The target is the small ribosomal subunit protein uS17c, a component of the plastid ribosome.

Target sequence: MAKKETSGIVVSNKMNKTIVVAVKKQIPHKKYGKIITKTNKYYAHDSFNECCIGDRVKIQEIRPLSKNKRWNLIELITKK

Its binding site combines strand residues H45, Q60, E61, N72, L73, I74 and E75 with loop residues K3, K17, S47, F48, E50, I62, R63 and L65. The binder is a 115-residue nanobody, numbered sequentially rather than by an antibody scheme.

Starting sequence: EVQLVESGGGLVQTGDSLRLSCAASGSISSINEMAWFRQAPGKQRELVARVLDEDATSYADFAKVRFTISRDTAKQTVYLQMSSLRPEDTAVYYCAVDDYYNNYWGQGTQVTVSS

Modelled complex:
């Protein structure tokens, strides 16, 4: 089974080994036919506390580590 | 008491290959991630490669073609096969393990690539 991957911007790194990643998607609005932007925030495990706010990262879905943490940091794409 | 022990470093020439190994001296329950980092003199420590659950891997740009990370989870051992080595690969290489709660770091092994 392929695991989901997505990329986004780190918006919080205050918790030990945990980052919050904001992922924006542009989705067609079915009723009006225009493009809207949805932003989802994901908690991801940052094994070695590598990330800073503003970094662009790739995260991969995992089995839940806790109620809210279902992603791992897999790649730090761009440092801010 | 858990210690990570790196081996396989040394002095080589441009174009040579090296295989680094890192094994844990004690039991680490629920390994999440194993990784290699490196630090050249005067530079910040940087990720080389990581391996996660189900052998998902990720590499730094400089390593994507020339280096391969692998692991033997039963032996708590991670490897880095380095090929086509260049002088800019000269650094101390550190292995690292994450078990969700704790990080384990090796002492580092020196890799020196002469021209």
């Amino acid at each position: 089974m392929a695991k989901k991957e997505t990329s986004g911007i780190v918006v919080s790194n205050k918790m030990n080994k945990t980052i919050v990643v904001a992922v924006k998607k542009q989705i067609p609005h079915k009723k009006y036919g225009k493009i809207i932007t949805k932003t989802n925030k994901y908690y991801a495990h940052d094994s070695f506390n590598e990330c800073c706010i503003g970094d662009r990262v790739k995260i991969q879905e995992i089995r839940p580590l806790s109620k809210n943490k279902r992603w791992n940091l897999i790649e730090l794409i761009t440092k801010k | 008491e858990v210690q990570l022990v790196e081996s396989g470093g040394g002095l080589v020439q441009t174009g040579d290959s090296l295989r680094l190994s890192c094994a844990a001296s004690g039991s680490i329950s629920s390994i999440n991630e194993m990784a290699w980092f490196r630090q050249a003199p005067g530079k910040q420590r940087e990720l080389v490669a990581r391996v996660l659950d189900e052998d998902a891997t990720s590499y730094a740009d400089f390593a994507k073609v020339r280096f391969t990370i692998s692991r033997d989870t039963a032996k708590q051992t991670v490897y880095l096969q380095m090929s086509s080595l260049r002088p800019e690969d000269t650094a101390v290489y550190y292995c690292a393990v994450d078990d969700y709660y704790n990080n384990y770091w090796g002492q580092g092994t020196q890799v020196t690539v002469s021209s």

All structures and outcomes here come from prediction, not from measured binding. Mutations are always in the binder, and the residues they contact are the target's.

## Variant 1

A56→L in CDR2 accompanies Y101→L and N103→R in CDR3. A56 grazes Q60 and I74, and Y101 grazes K17, while N103 hydrogen-bonds to K17 and the S47 backbone and packs against F48. The predicted result is a large setback from the starting design. No reliable pose emerges. Arginine may be repelled by K17, but the mutations cannot be separated.

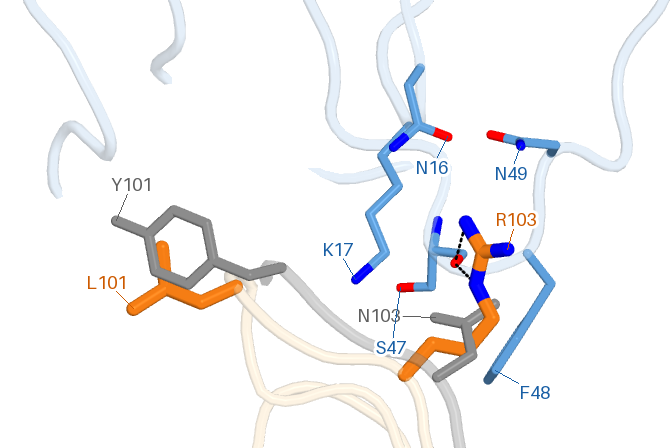
N103→R and Y101→L near target K17, S47 and F48, with old side chains gray, new ones orange and target residues blue. The close-ups each come from a single predicted structure, whose polar contacts are dashed; the text goes by what most predictions agree on, which may be fewer bonds.

## Variant 2

Y100→H changes a CDR3 residue resting against H45 and L65. Taken on its own, it appears to favor predicted binding and is carried forward. H100 keeps the L65 contact, while new hydrogen bonds join binder E33 to target N72 and the binder's Y101 backbone to target K17. The smaller ring may let neighboring residues settle closer.

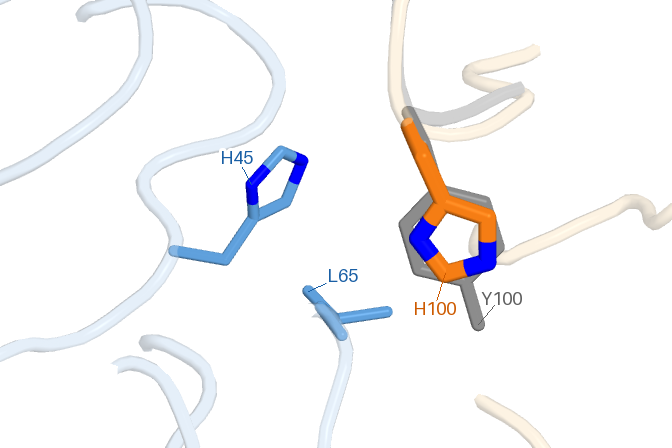
Y100→H with target H45 and L65.

## Variant 3

In CDR2, D53→Y replaces a residue that scarcely reaches K3, and E54→N one that forms a salt bridge with it. The pair yields a binder predicted to grip more firmly than the best design so far, and both are kept. Y53 packs against I62 and R63 and hydrogen-bonds to the R63 backbone, while N54 hydrogen-bonds to Q60. Together these contacts plausibly outweigh the lost salt bridge.

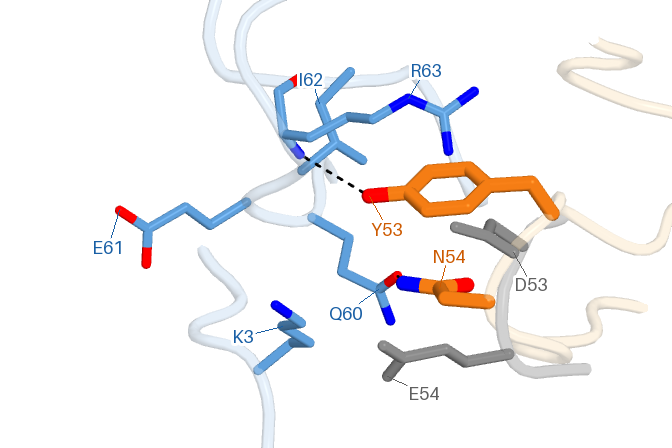
D53→Y and E54→N with target K3, Q60, I62 and R63.

## Variant 4

D98→Q and Y101→M both lie in CDR3. D98 forms a salt bridge with K17, hydrogen-bonds to H45 and S47, and packs against S47 and F48; the Y101 backbone bonds to K17. In the prediction, this is a major setback. Q98 still hydrogen-bonds to H45 and S47, and M101 adds packing on H45, but the salt bridge disappears, as does binder N102's backbone bond to K17. Losing the charge may contribute.

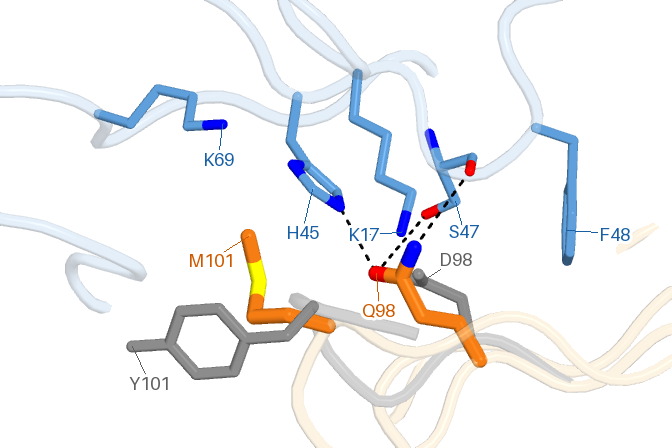
D98→Q and Y101→M with target K17, H45, S47 and F48.

## Variant 5

S30→I alters a CDR1 residue that brushes R63, and N102→D a CDR3 residue whose backbone bonds to K17. Together they appear neutral for predicted binding and are not kept. I30 makes no stable contact, and D102 preserves the backbone bond, which needs no particular side chain.

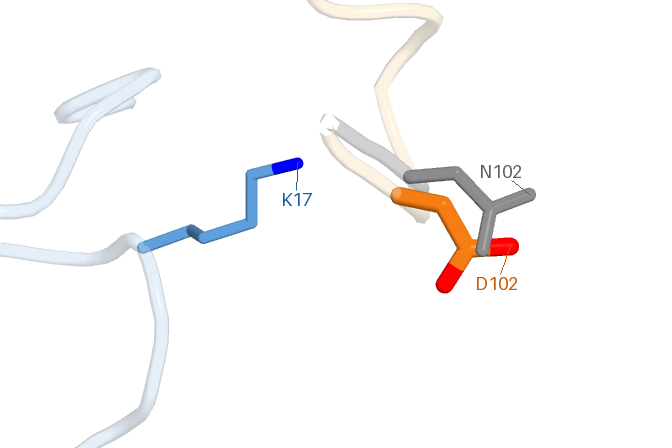
N102→D beside target K17.

## Variant 6

E33→M replaces a CDR1 glutamate that hydrogen-bonds to S47 and N72 and packs against S47 and F48, close to the like-charged E50. The resulting binder is predicted to grip far less firmly, and no dependable pose is found. Methionine has similar bulk but lacks the carboxylate, suggesting that the hydrogen bonds matter more than any repulsion from E50.

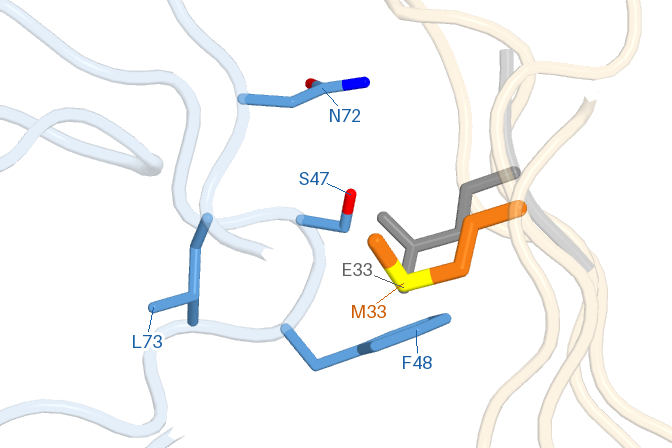
E33→M with target S47, F48 and N72.

## Variant 7

N32→Y in CDR1 is paired with the reversion H100→Y. N32 hydrogen-bonds to N72, and H100 packs against H45 and L65. The computed outcome is a setback. Y32 keeps the N72 bond and touches H45, I62 and L65, while Y100 also rests on H45 and L65. However, binder E33 loses its bond to N72, and binder L52 and Y53 lose packing on I74 and I62, respectively. The tyrosines may crowd one patch, although the reversion alone could explain the decline.

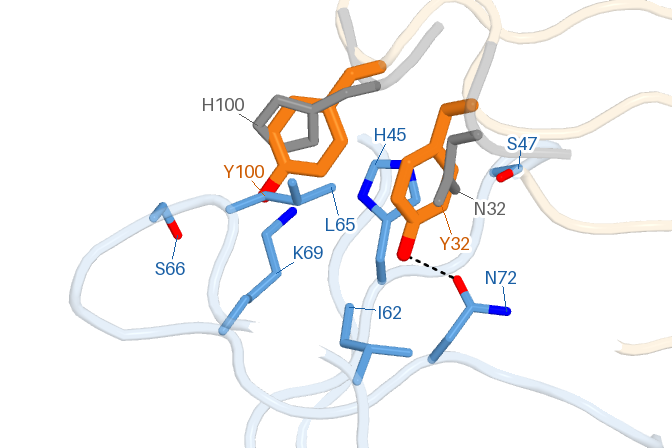
N32→Y and H100→Y with target H45, I62, L65 and N72.

## Variant 8

This variant combines E33→P, L52→F and D98→E. E33 bonds to S47 and N72, D98 to K17, H45 and S47, and L52 in CDR2 packs against N72 and I74. The set appears to strongly disfavor predicted binding. The pose shifts: P33 only packs against S47, F52 lies along L73, I74 and E75, and binder R50 loses its bond to the I74 backbone. E98 keeps the salt bridge, so that charge evidently cannot secure the interface alone.

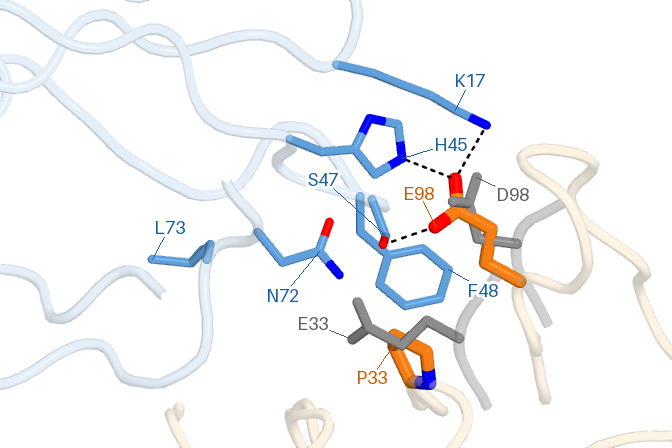
D98→E and E33→P with target K17, H45, S47, F48 and N72.

## Variant 9

E33→A, L52→F and Y101→S replace residues that respectively bond to S47 and N72, pack against N72 and I74, and bond through the backbone to K17. They yield a binder with a much weaker predicted grip. A33 and S101 hardly reach the target, F52 packs against L73 and I74, and binder R50 and Y53 lose their bonds to the target backbone. Removing the E33 carboxylate is again a plausible cause, though the bulkier F52 may also displace CDR2.

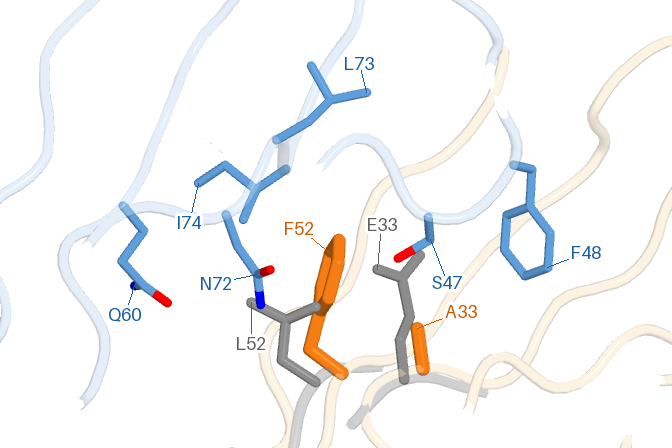
L52→F and E33→A with target S47, F48, N72, L73 and I74.

## Variant 10

R50→F and N54→T both lie in CDR2. Binder R50 forms a salt bridge with target E50, packs against I74 and bonds to its backbone; N54 bonds to Q60. The prediction is a setback. T54 keeps the Q60 bond and touches K3, whereas F50 retains only the I74 packing. The loss of arginine's polar contacts is the likelier cause.

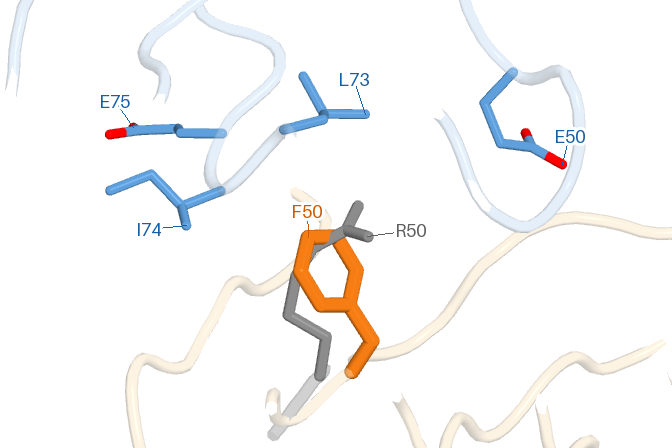
R50→F with target E50, L73, I74 and E75.

## Variant 11

T57→E, at a CDR2 position grazing I74, accompanies D98→T and N103→S, whose original residues both bond to K17 and S47 and pack against F48. Collectively they appear to disfavor predicted binding sharply. E57 stays peripheral, T98 keeps only packing, and S103 keeps its hydrogen bonds but leaves F48. The shorter side chains probably thin the network around K17, S47 and F48.

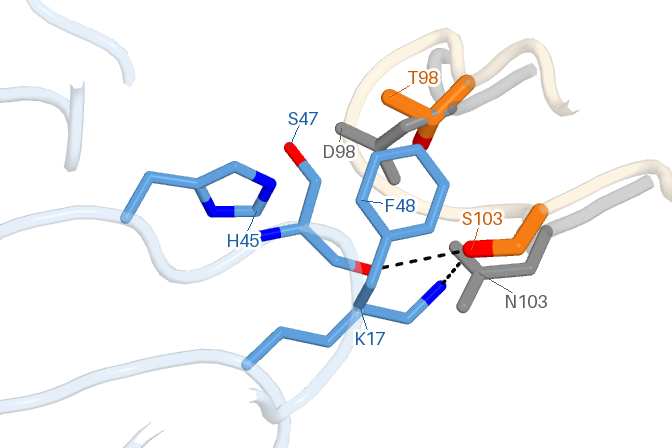
D98→T and N103→S with target K17, H45, S47 and F48.

## Variant 12

S30→D and N32→L in CDR1 join S58→G in CDR2. S30 brushes R63, N32 bonds to N72, and S58 packs against I74 and bonds to its backbone. The resulting binder is predicted to grip more firmly and becomes the best design so far. L32 packs against H45 and L65, D30 has no stable partner, and G58 barely reaches the target, but the binder's Y59 backbone gains a bond to E75. Binder D61 also loses its proximity to the like-charged E75. Hydrophobic packing and a repositioned CDR2 may both contribute.

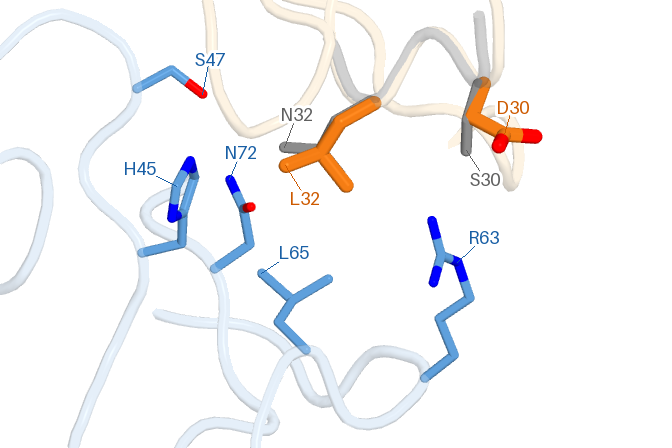
N32→L and S30→D with target H45, R63, L65 and N72.

## Variant 13

V97→S changes a CDR3 residue in marginal contact with F48. The change is predicted to be neutral and is not kept. S97 is equally marginal, suggesting that this side chain contributes little to the interface.

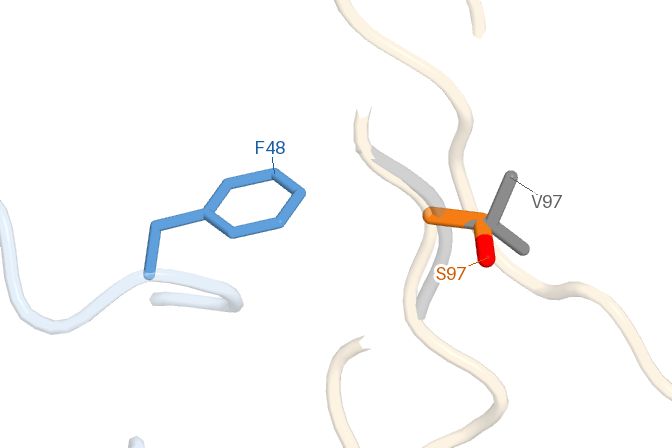
V97→S near target F48.

## Variant 14

This variant carries L32→I, Y53→K and T57→N. L32 rests on H45 and L65, Y53 packs against I62 and R63 and bonds to the R63 backbone, and T57 grazes I74. Together the mutations appear to disfavor predicted binding. I32 preserves the packing and N57 stays peripheral, but K53 finds no lasting contact. Losing the tyrosine is the likeliest explanation, and lysine is a poor charge match for R63.

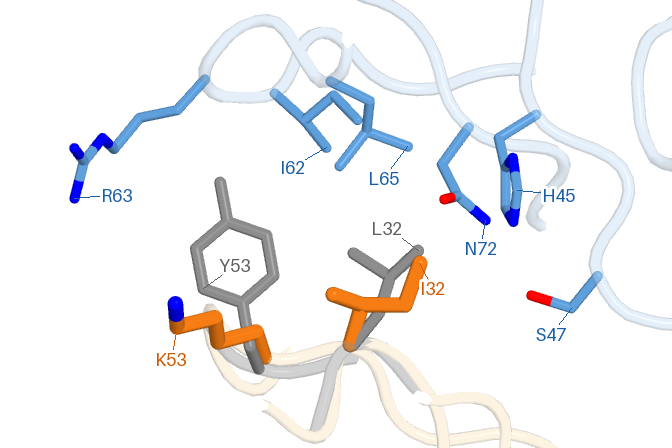
L32→I and Y53→K with target H45, I62, R63 and L65.

## Variant 15

T57→E, now alone, replaces the threonine that grazes I74. It yields a binder predicted to grip about as firmly as the best design so far, and is not kept. E57 remains at the fringe, which suggests that the decline in variant 11 arose at binder positions 98 or 103.

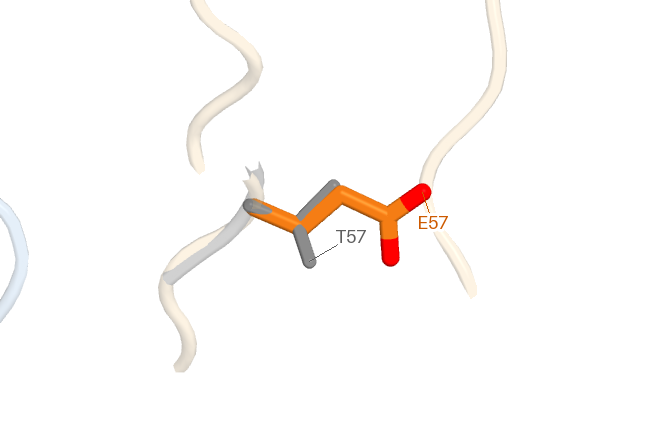
T57→E, with no target residue close enough to be drawn.

## Variant 16

N54→H replaces a residue that hydrogen-bonds to Q60 and, through its backbone, to K3. The computed result is a neutral change, and N54 stays. H54 keeps the Q60 bond and packs against K3 instead, so the two polar side chains seem interchangeable.

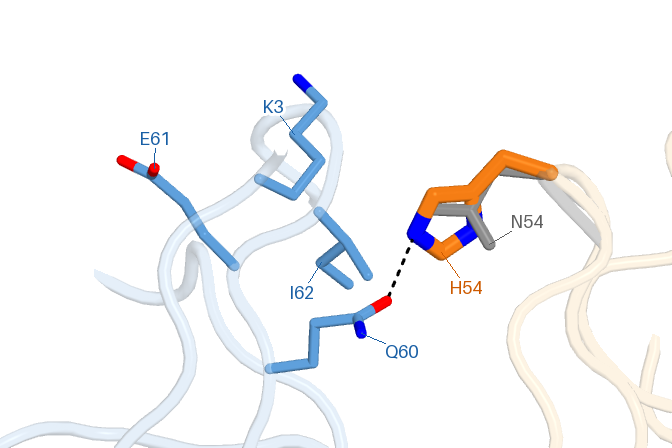
N54→H with target K3 and Q60.

## Variant 17

Y53→H and N54→S are combined with A96→G in CDR3. Y53 engages I62 and R63, N54 bonds to K3 and Q60, and A96 packs against F48. As a group they appear to disfavor predicted binding. S54 keeps the Q60 bond, but H53 has no stable contact, G96 scarcely touches F48, and binder D98 also loses its F48 packing. Reduced coverage of either patch could be responsible.

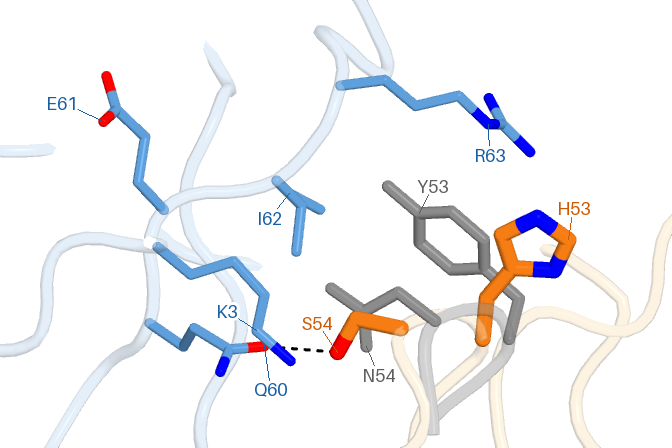
N54→S and Y53→H with target K3, Q60, I62 and R63.

## Variant 18

A96→S and N103→L alter residues that both pack against F48; N103 also bonds to K17 and the S47 backbone. The pair yields a binder predicted to grip less firmly. Both new residues still touch F48, but binder D98 no longer does, and L103 cannot make the side-chain hydrogen bonds of asparagine. Those lost bonds probably contribute, though serine's effect is not isolated.

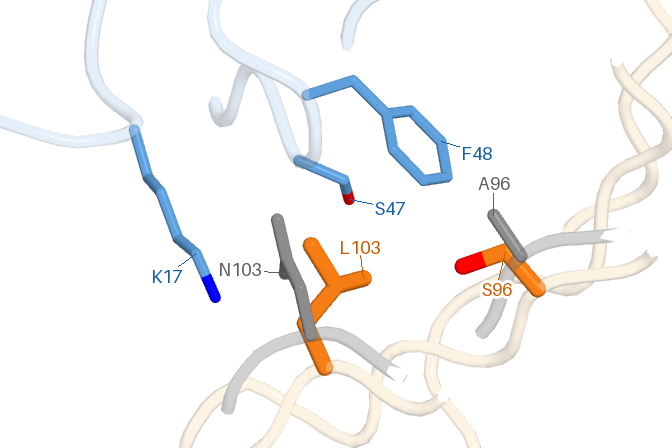
N103→L and A96→S with target K17, S47 and F48.

## Final design and target preferences

Variant 12 is the best design overall, carrying S30→D, N32→L, D53→Y, E54→N, S58→G and Y100→H. Its modelled interface is confident, and its predicted binding is far better than that of the starting design.

Final sequence: EVQLVESGGGLVQTGDSLRLSCAASGSISDILEMAWFRQAPGKQRELVARVLYNDATGYADFAKVRFTISRDTAKQTVYLQMSSLRPEDTAVYYCAVDDHYNNYWGQGTQVTVSS

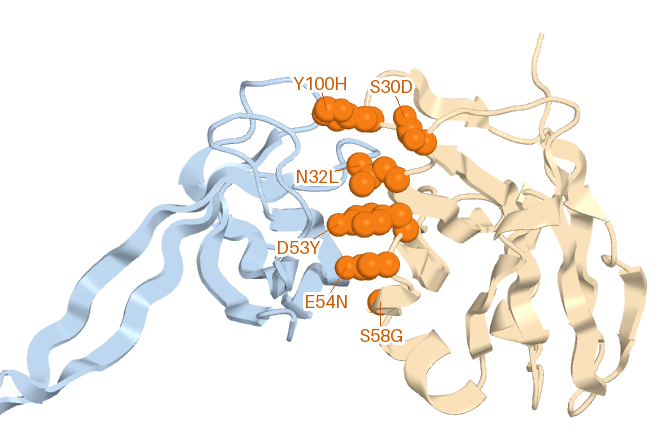
The final complex, with the target pale blue, the binder pale orange and side chains that differ from the start as orange spheres.

The predictions favor a polar core around target K17, H45, S47 and N72, supplied by binder E33, D98 and N103. Beside it, target F48 is enclosed by binder A35, F37, A96 and W105. Binder R50 and K64 provide positive charges for target E50 and E75, while binder L52 covers target N72 and I74.

At the edges, the favored binder residues are an aliphatic side chain at 32 and histidine at 100 against target L65, tyrosine at 53 against target I62 and R63, and a hydrogen-bonding residue at 54 for target Q60. Binder positions 30, 57, 97 and 102 appear tolerant.

The predictions argue against replacing binder E33, R50, Y53, D98 or N103, and against phenylalanine at 52 or paired tyrosines at 32 and 100. Of these warnings, only that for E33 rests on a single mutation; the others are inferred from combinations.